# Changing a nanobody against a Lacibacter SPOR domain-containing protein

Our target was a SPOR domain-containing protein from Lacibacter, possibly just one domain of it: MQIKKIIYTILLPVVLAACTGPKTTTSAPPKEKTVTKKMVNGYQLQVLNTTDRTEALNAKSLLLTKYPQQKTFLMYQSPYYKIRFGNFLTQTEALSYQKKVKTHFTNVFVIPAKFEIKVRE

Our starting nanobody, numbered sequentially along the chain: QVQLVEYGGGSVQAGGYLRLSCVASGSTFRPFLWGWYRQAPGKERELVASILSSGRADYADSVKGRFTISRDNAKNTVYLQMNSLKPEDTAVYYCAAYIIRAGLSTYWGQGTQVTVSS

Nobody measured binding here; every structure and outcome came from a computational prediction.

## Round 1: F32L + Y59D

We began with F32L + Y59D, which was predicted to impair binding severely. The binder's Phe32, in CDR1, had rested against Asn58, Ala59 and Leu62 of the target, while Tyr59, in CDR2, had grazed the target's Thr106 and Asn107. With both rings gone, the model could not place the nanobody reliably. Leucine may have covered the target helix less well, but either change could have been responsible. The starting design remained our reference, the best so far.

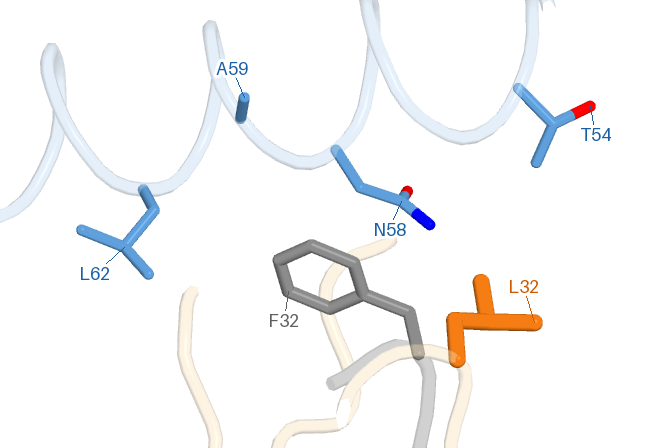
F32L is shown with the old side chain in gray, the new one in orange, and target Thr54, Asn58, Ala59 and Leu62 in blue. Each close-up shows one of several predicted models, with close polar atoms joined by dashes; the text counts only contacts that most of the models share.

## Round 2: L52K + R56I

With L52K + R56I, the nanobody was far less likely to bind, by the model. In CDR2, Leu52 had leaned on the target's Glu55, and Arg56 had hydrogen-bonded to the backbone of target Asn49. You might expect lysine to suit a nearby glutamate, yet no dependable complex emerged. Perhaps position 52 needed a nonpolar side chain, or position 56 a polar one.

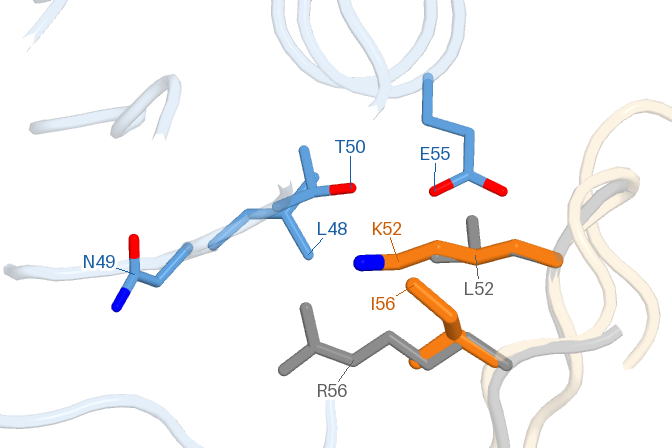
L52K + R56I is laid onto the reference pose beside target Leu48, Asn49, Thr50 and Glu55.

## Round 3: F32W + L33N + L52R

F32W + L33N + L52R was far inferior by the score. It enlarged the ring facing the target helix and put a charge beside target Glu55. It also replaced the binder's Leu33, which had lightly brushed target Leu62, His104 and Phe105. The variant's placement was too uncertain to show which change mattered.

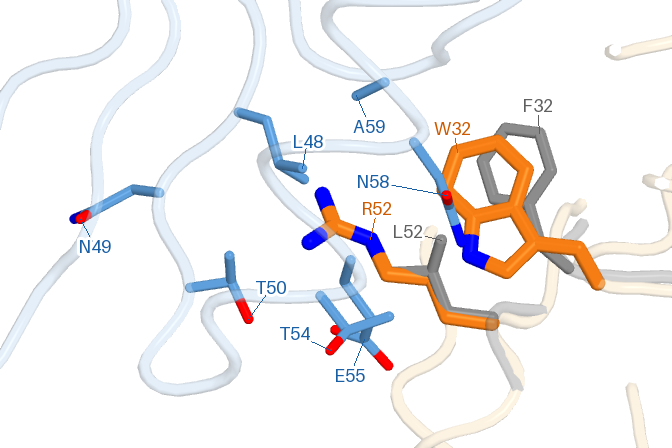
F32W + L52R is overlaid on the reference pose near target Leu48, Glu55, Asn58 and Ala59.

## Round 4: F32L + S53Y + S54T

Next came F32L + S53Y + S54T, expected to reduce affinity sharply. The binder's Ser54 had hydrogen-bonded to target Glu55 through both backbone and side chain, with Ser53 at the edge of that contact. Afterward, no convincing arrangement remained. Bulkier residues may have crowded this turn, although the binder had also lost Phe32 again.

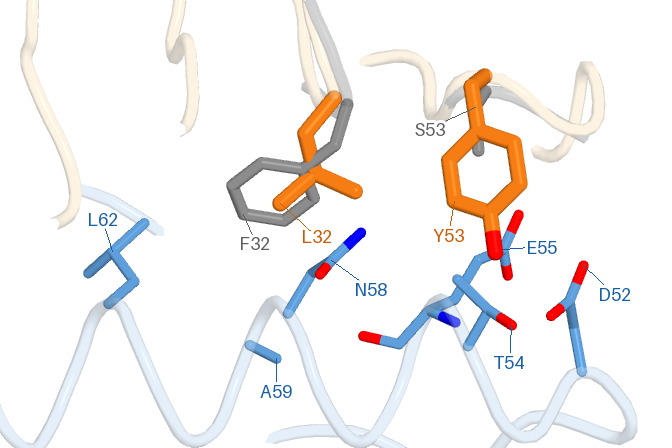
F32L + S53Y is superimposed on the reference pose near target Asp52, Glu55, Asn58 and Leu62.

## Round 5: L52F + R56K

With L52F + R56K, the modelled interaction got stronger. Where leucine had reached only the target's Glu55, the binder's Phe52 also met target Leu48 and Phe105. Lys56 gave up the arginine's backbone hydrogen bond and lay against target Thr50 and Glu55.

Notice that two more hydrogen bonds disappeared: from the binder's Ser54 backbone to target Glu55, and from its Asp58 to target Asn107. Broader hydrophobic packing plausibly outweighed those losses, though neither change was tested alone. This variant became the reference.

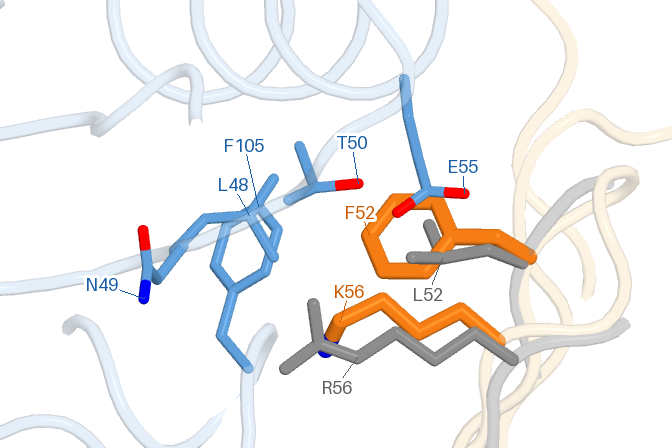
L52F + R56K appears with target Leu48, Asn49, Thr50, Glu55 and Phe105.

## Round 6: D58S + I100L

D58S + I100L was predicted to improve binding. In CDR3, Ile100 had touched target Asn58, and leucine, which branches farther from the backbone, reached target Ser61 as well. The binder's Ser58, like the aspartate before it, only skimmed target Thr106 and Asn107, while its Lys56 picked up a hydrogen bond to the backbone of target Asn49. Fuller coverage of the helix may have helped. Both changes were carried forward.

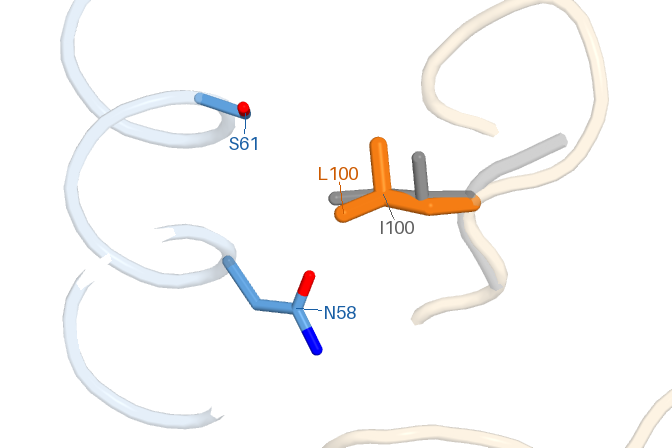
I100L is drawn beside target Asn58 and Ser61.

## Round 7: R101S + A102Y

R101S + A102Y left predicted binding about the same. Neither CDR3 position made a lasting contact with the target, before or after, which fits that result. The reference stood.

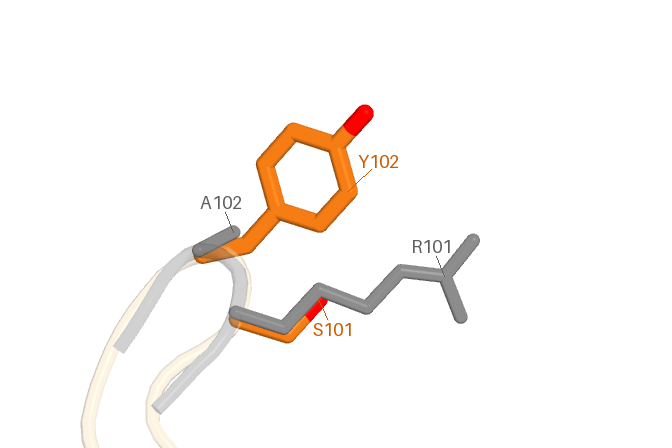
R101S + A102Y is shown with no target residue near enough to draw.

## Round 8: S58N + T106D

The modelled interaction got much weaker with S58N + T106D. The binder's Ser58 had only skirted the target's Thr106 and Asn107, and the binder's own Thr106 had scarcely reached target Lys66. Such marginal contacts did not explain why the model no longer found a credible complex.

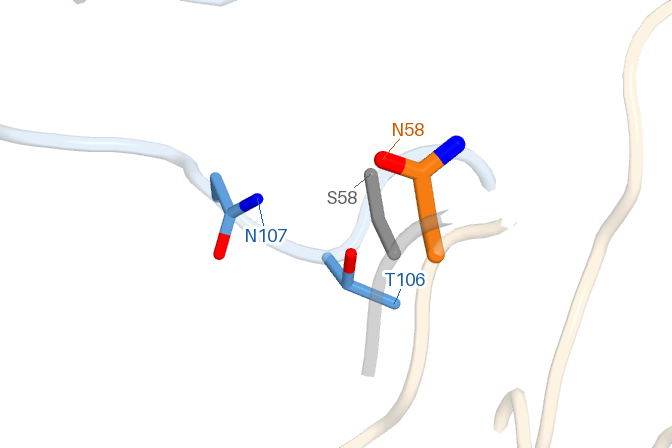
S58N appears next to target Thr106 and Asn107.

## Round 9: K56N + A102Y + S105H

K56N + A102Y + S105H was expected to enhance affinity. The binder's Lys56 had bonded to the backbone of target Asn49. The shorter Asn56 hydrogen-bonded to target Glu55 instead, while still packing against it, and an amide is a natural donor to a carboxylate. The binder's Ser58 also gained a hydrogen bond to target Thr106.

Binder positions 102 and 105 had no consistent contact in either version, so position 56 offered the most visible explanation, though an unproven one. All three changes entered the reference.

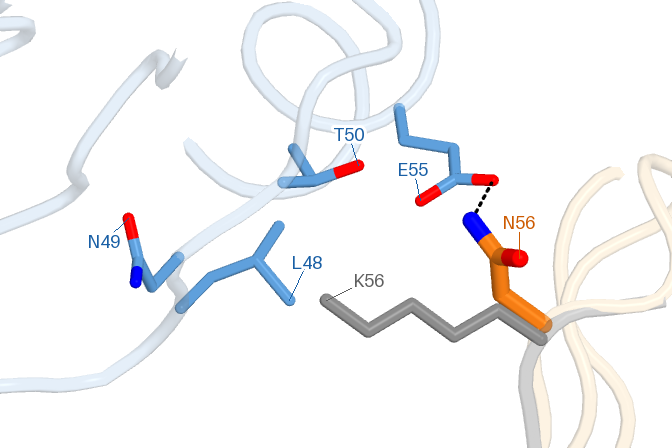
K56N is shown among target Leu48, Asn49, Thr50 and Glu55.

## Round 10: F32Y + Y59R

By the model, F32Y + Y59R made the nanobody much less likely to bind. Its Phe32 had packed against target Asn58 and Leu62, and its Tyr59 had brushed target Thr106 and Asn107. The variant had no trustworthy placement. Even an added hydroxyl might have been unwelcome against the helix, but we could not rule out the new arginine.

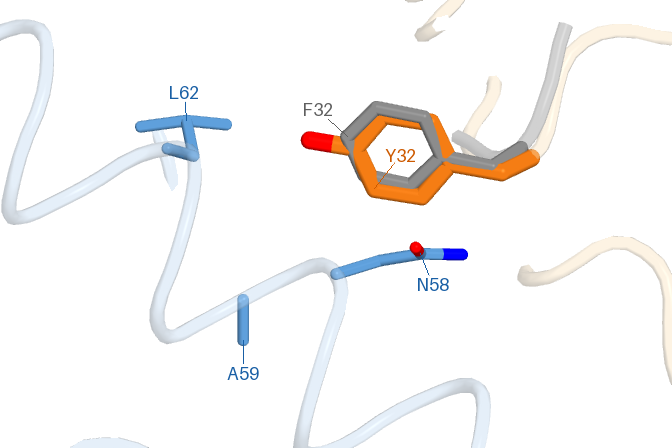
F32Y is drawn with target Asn58, Ala59 and Leu62.

## Round 11: R30I + T106D

R30I + T106D was level with the reference by the score and was not kept. The binder's Asp106 turned a faint contact with target Lys66 into a salt bridge, but its Ser58 lost the bond to target Thr106. Binder position 30 stayed out of steady contact. An exposed salt bridge often earns little, because water already satisfies both charges. Tolerance of T106D here also cast suspicion on S58N in round 8, albeit in a different background.

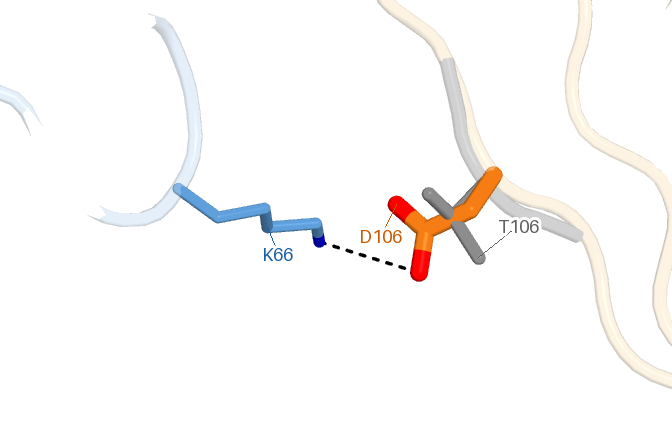
T106D is shown beside target Lys66.

## Round 12: R30I + R101S + T106D

With R30I + R101S + T106D, expected affinity hardly moved. The salt bridge to target Lys66 formed again, and binder positions 30 and 101 still had no regular partner. Meanwhile, the binder's Tyr37 lost its packing against target Thr103, and its Ser58 lost the hydrogen bond. Gains and losses may have cancelled, and the reference stayed.

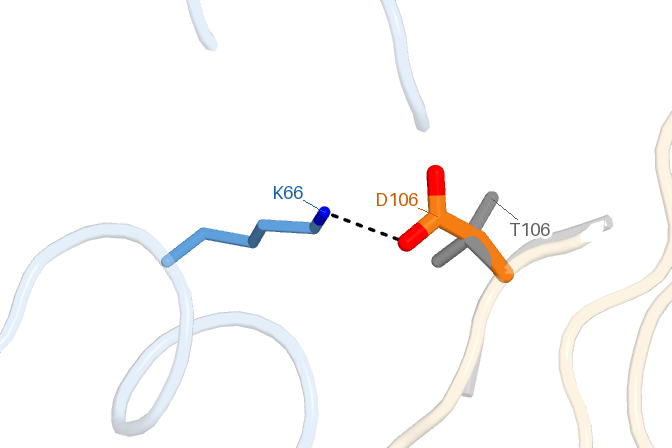
This variant's T106D appears with target Lys66.

## Round 13: R30I + I99Y + R101S

R30I + I99Y + R101S made no real difference to the modelled interaction and was set aside. None of these binder positions engaged the target steadily, before or after. The bond from binder Ser58 to target Thr106 vanished with no salt bridge to compensate, suggesting that it was worth little.

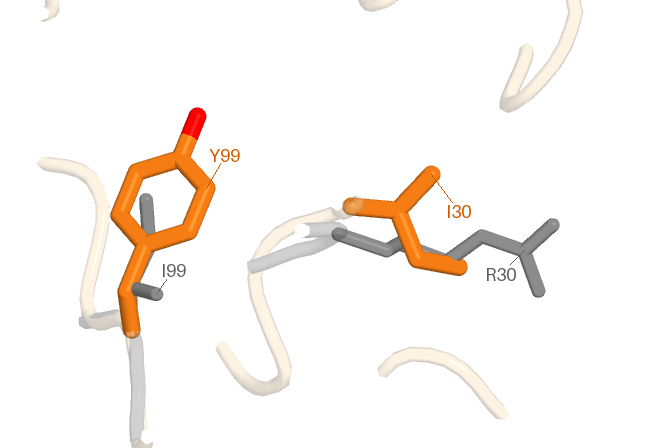
R30I + I99Y is shown without target residues, none being close enough.

## Round 14: F52Y + Y59L

F52Y + Y59L was predicted to impair binding. Like phenylalanine, the binder's Tyr52 rested on target Leu48 and Glu55, and its Leu59 kept the slight touch on target Thr106 and Asn107. So the contacts did not explain the decline. A hydroxyl near a hydrophobic patch could have been costly, as could losing the ring at 59.

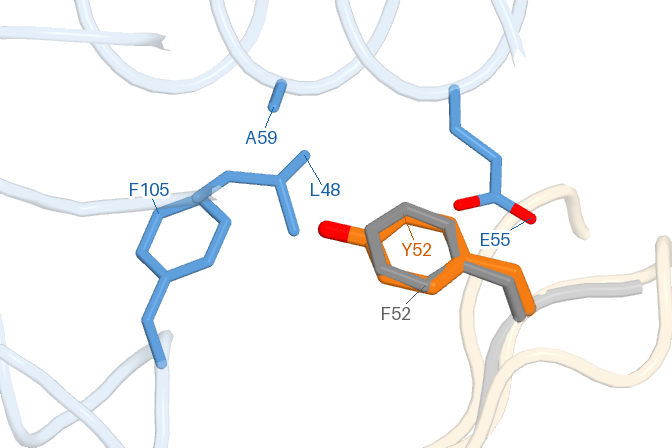
F52Y is drawn among target Leu48, Glu55, Ala59 and Phe105.

## Round 15: Y98F + T106P

Y98F + T106P was expected to reduce affinity greatly. The binder's Tyr98 had packed against target Leu62 and hydrogen-bonded to target His104, while its Thr106 had just reached target Lys66. The model could not settle the variant on the target. Phenylalanine lacks tyrosine's bonding hydroxyl, and proline could have distorted CDR3, so either might have done the damage.

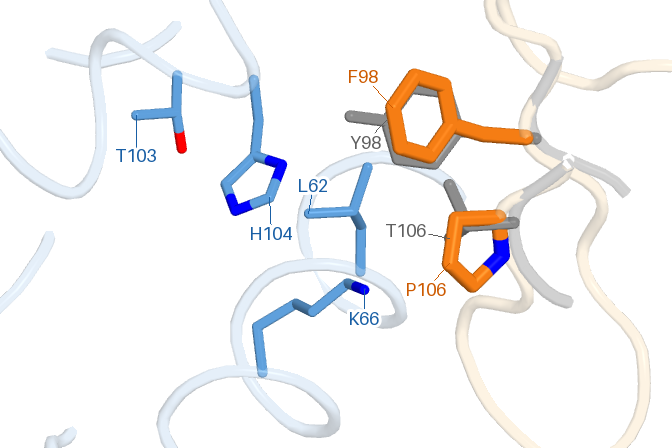
Y98F + T106P is laid onto the reference pose with target Leu62, Lys66, Thr103 and His104.

## Round 16: R30I + I99Y + T106D

R30I + I99Y + T106D roughly matched the reference by the score. The binder's Asp106 again paired with target Lys66, while positions 30 and 99 remained unengaged. This time nothing was lost elsewhere, which suggested that the salt bridge itself added little.

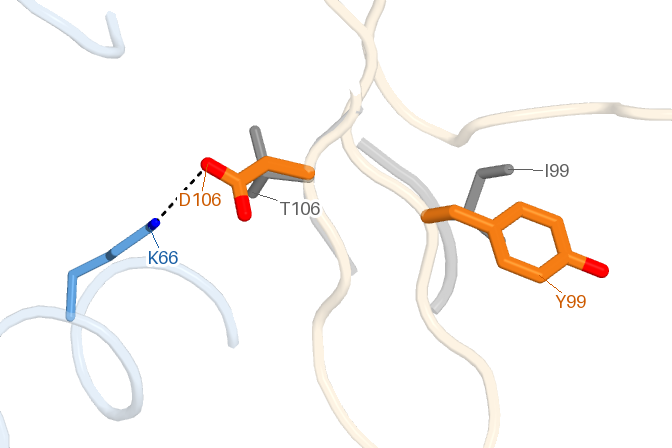
I99Y + T106D is shown with target Lys66.

## What the predictions favored

The best design was the reference from round 9, far superior to the start by the score. It carried L52F + R56N + D58S + I100L + A102Y + S105H, and its interface was predicted with confidence.

Its sequence: QVQLVEYGGGSVQAGGYLRLSCVASGSTFRPFLWGWYRQAPGKERELVASIFSSGNASYADSVKGRFTISRDNAKNTVYLQMNSLKPEDTAVYYCAAYILRYGLHTYWGQGTQVTVSS

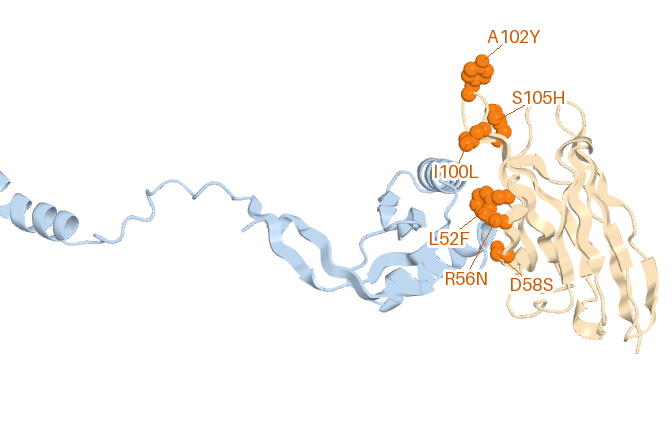
The whole final complex shows the target in pale blue and the binder in pale orange, with side chains that differ from the start as orange spheres.

So what did this target want? Along its helix from Asn58 to Lys66, the predictions favored aromatic and aliphatic cover from the binder's Phe32, Tyr98, Leu100 and Leu104, with Tyr98 also bonding to target His104. Around target Glu55, they favored the binder's Phe52, whose ring extended to target Leu48, together with small hydrogen-bond donors, Ser54 and Asn56. A small serine at binder position 58 suited the target loop at Thr106.

The framework contributed too, though these positions were never varied. Its Tyr37 bonded to the backbone of target Thr103, its Glu44 paired with target Lys99, and its Leu47 covered target His104 through Thr106.

The predictions argued against replacing the binder's Phe32, Tyr59 or Tyr98, putting a positive charge or hydroxyl at 52, enlarging 53 and 54, or placing asparagine at 58 or proline at 106. Each warning came from combined changes, so each remains tentative. Changes at binder positions 30, 99 and 101, and a salt bridge to target Lys66, brought no clear predicted gain.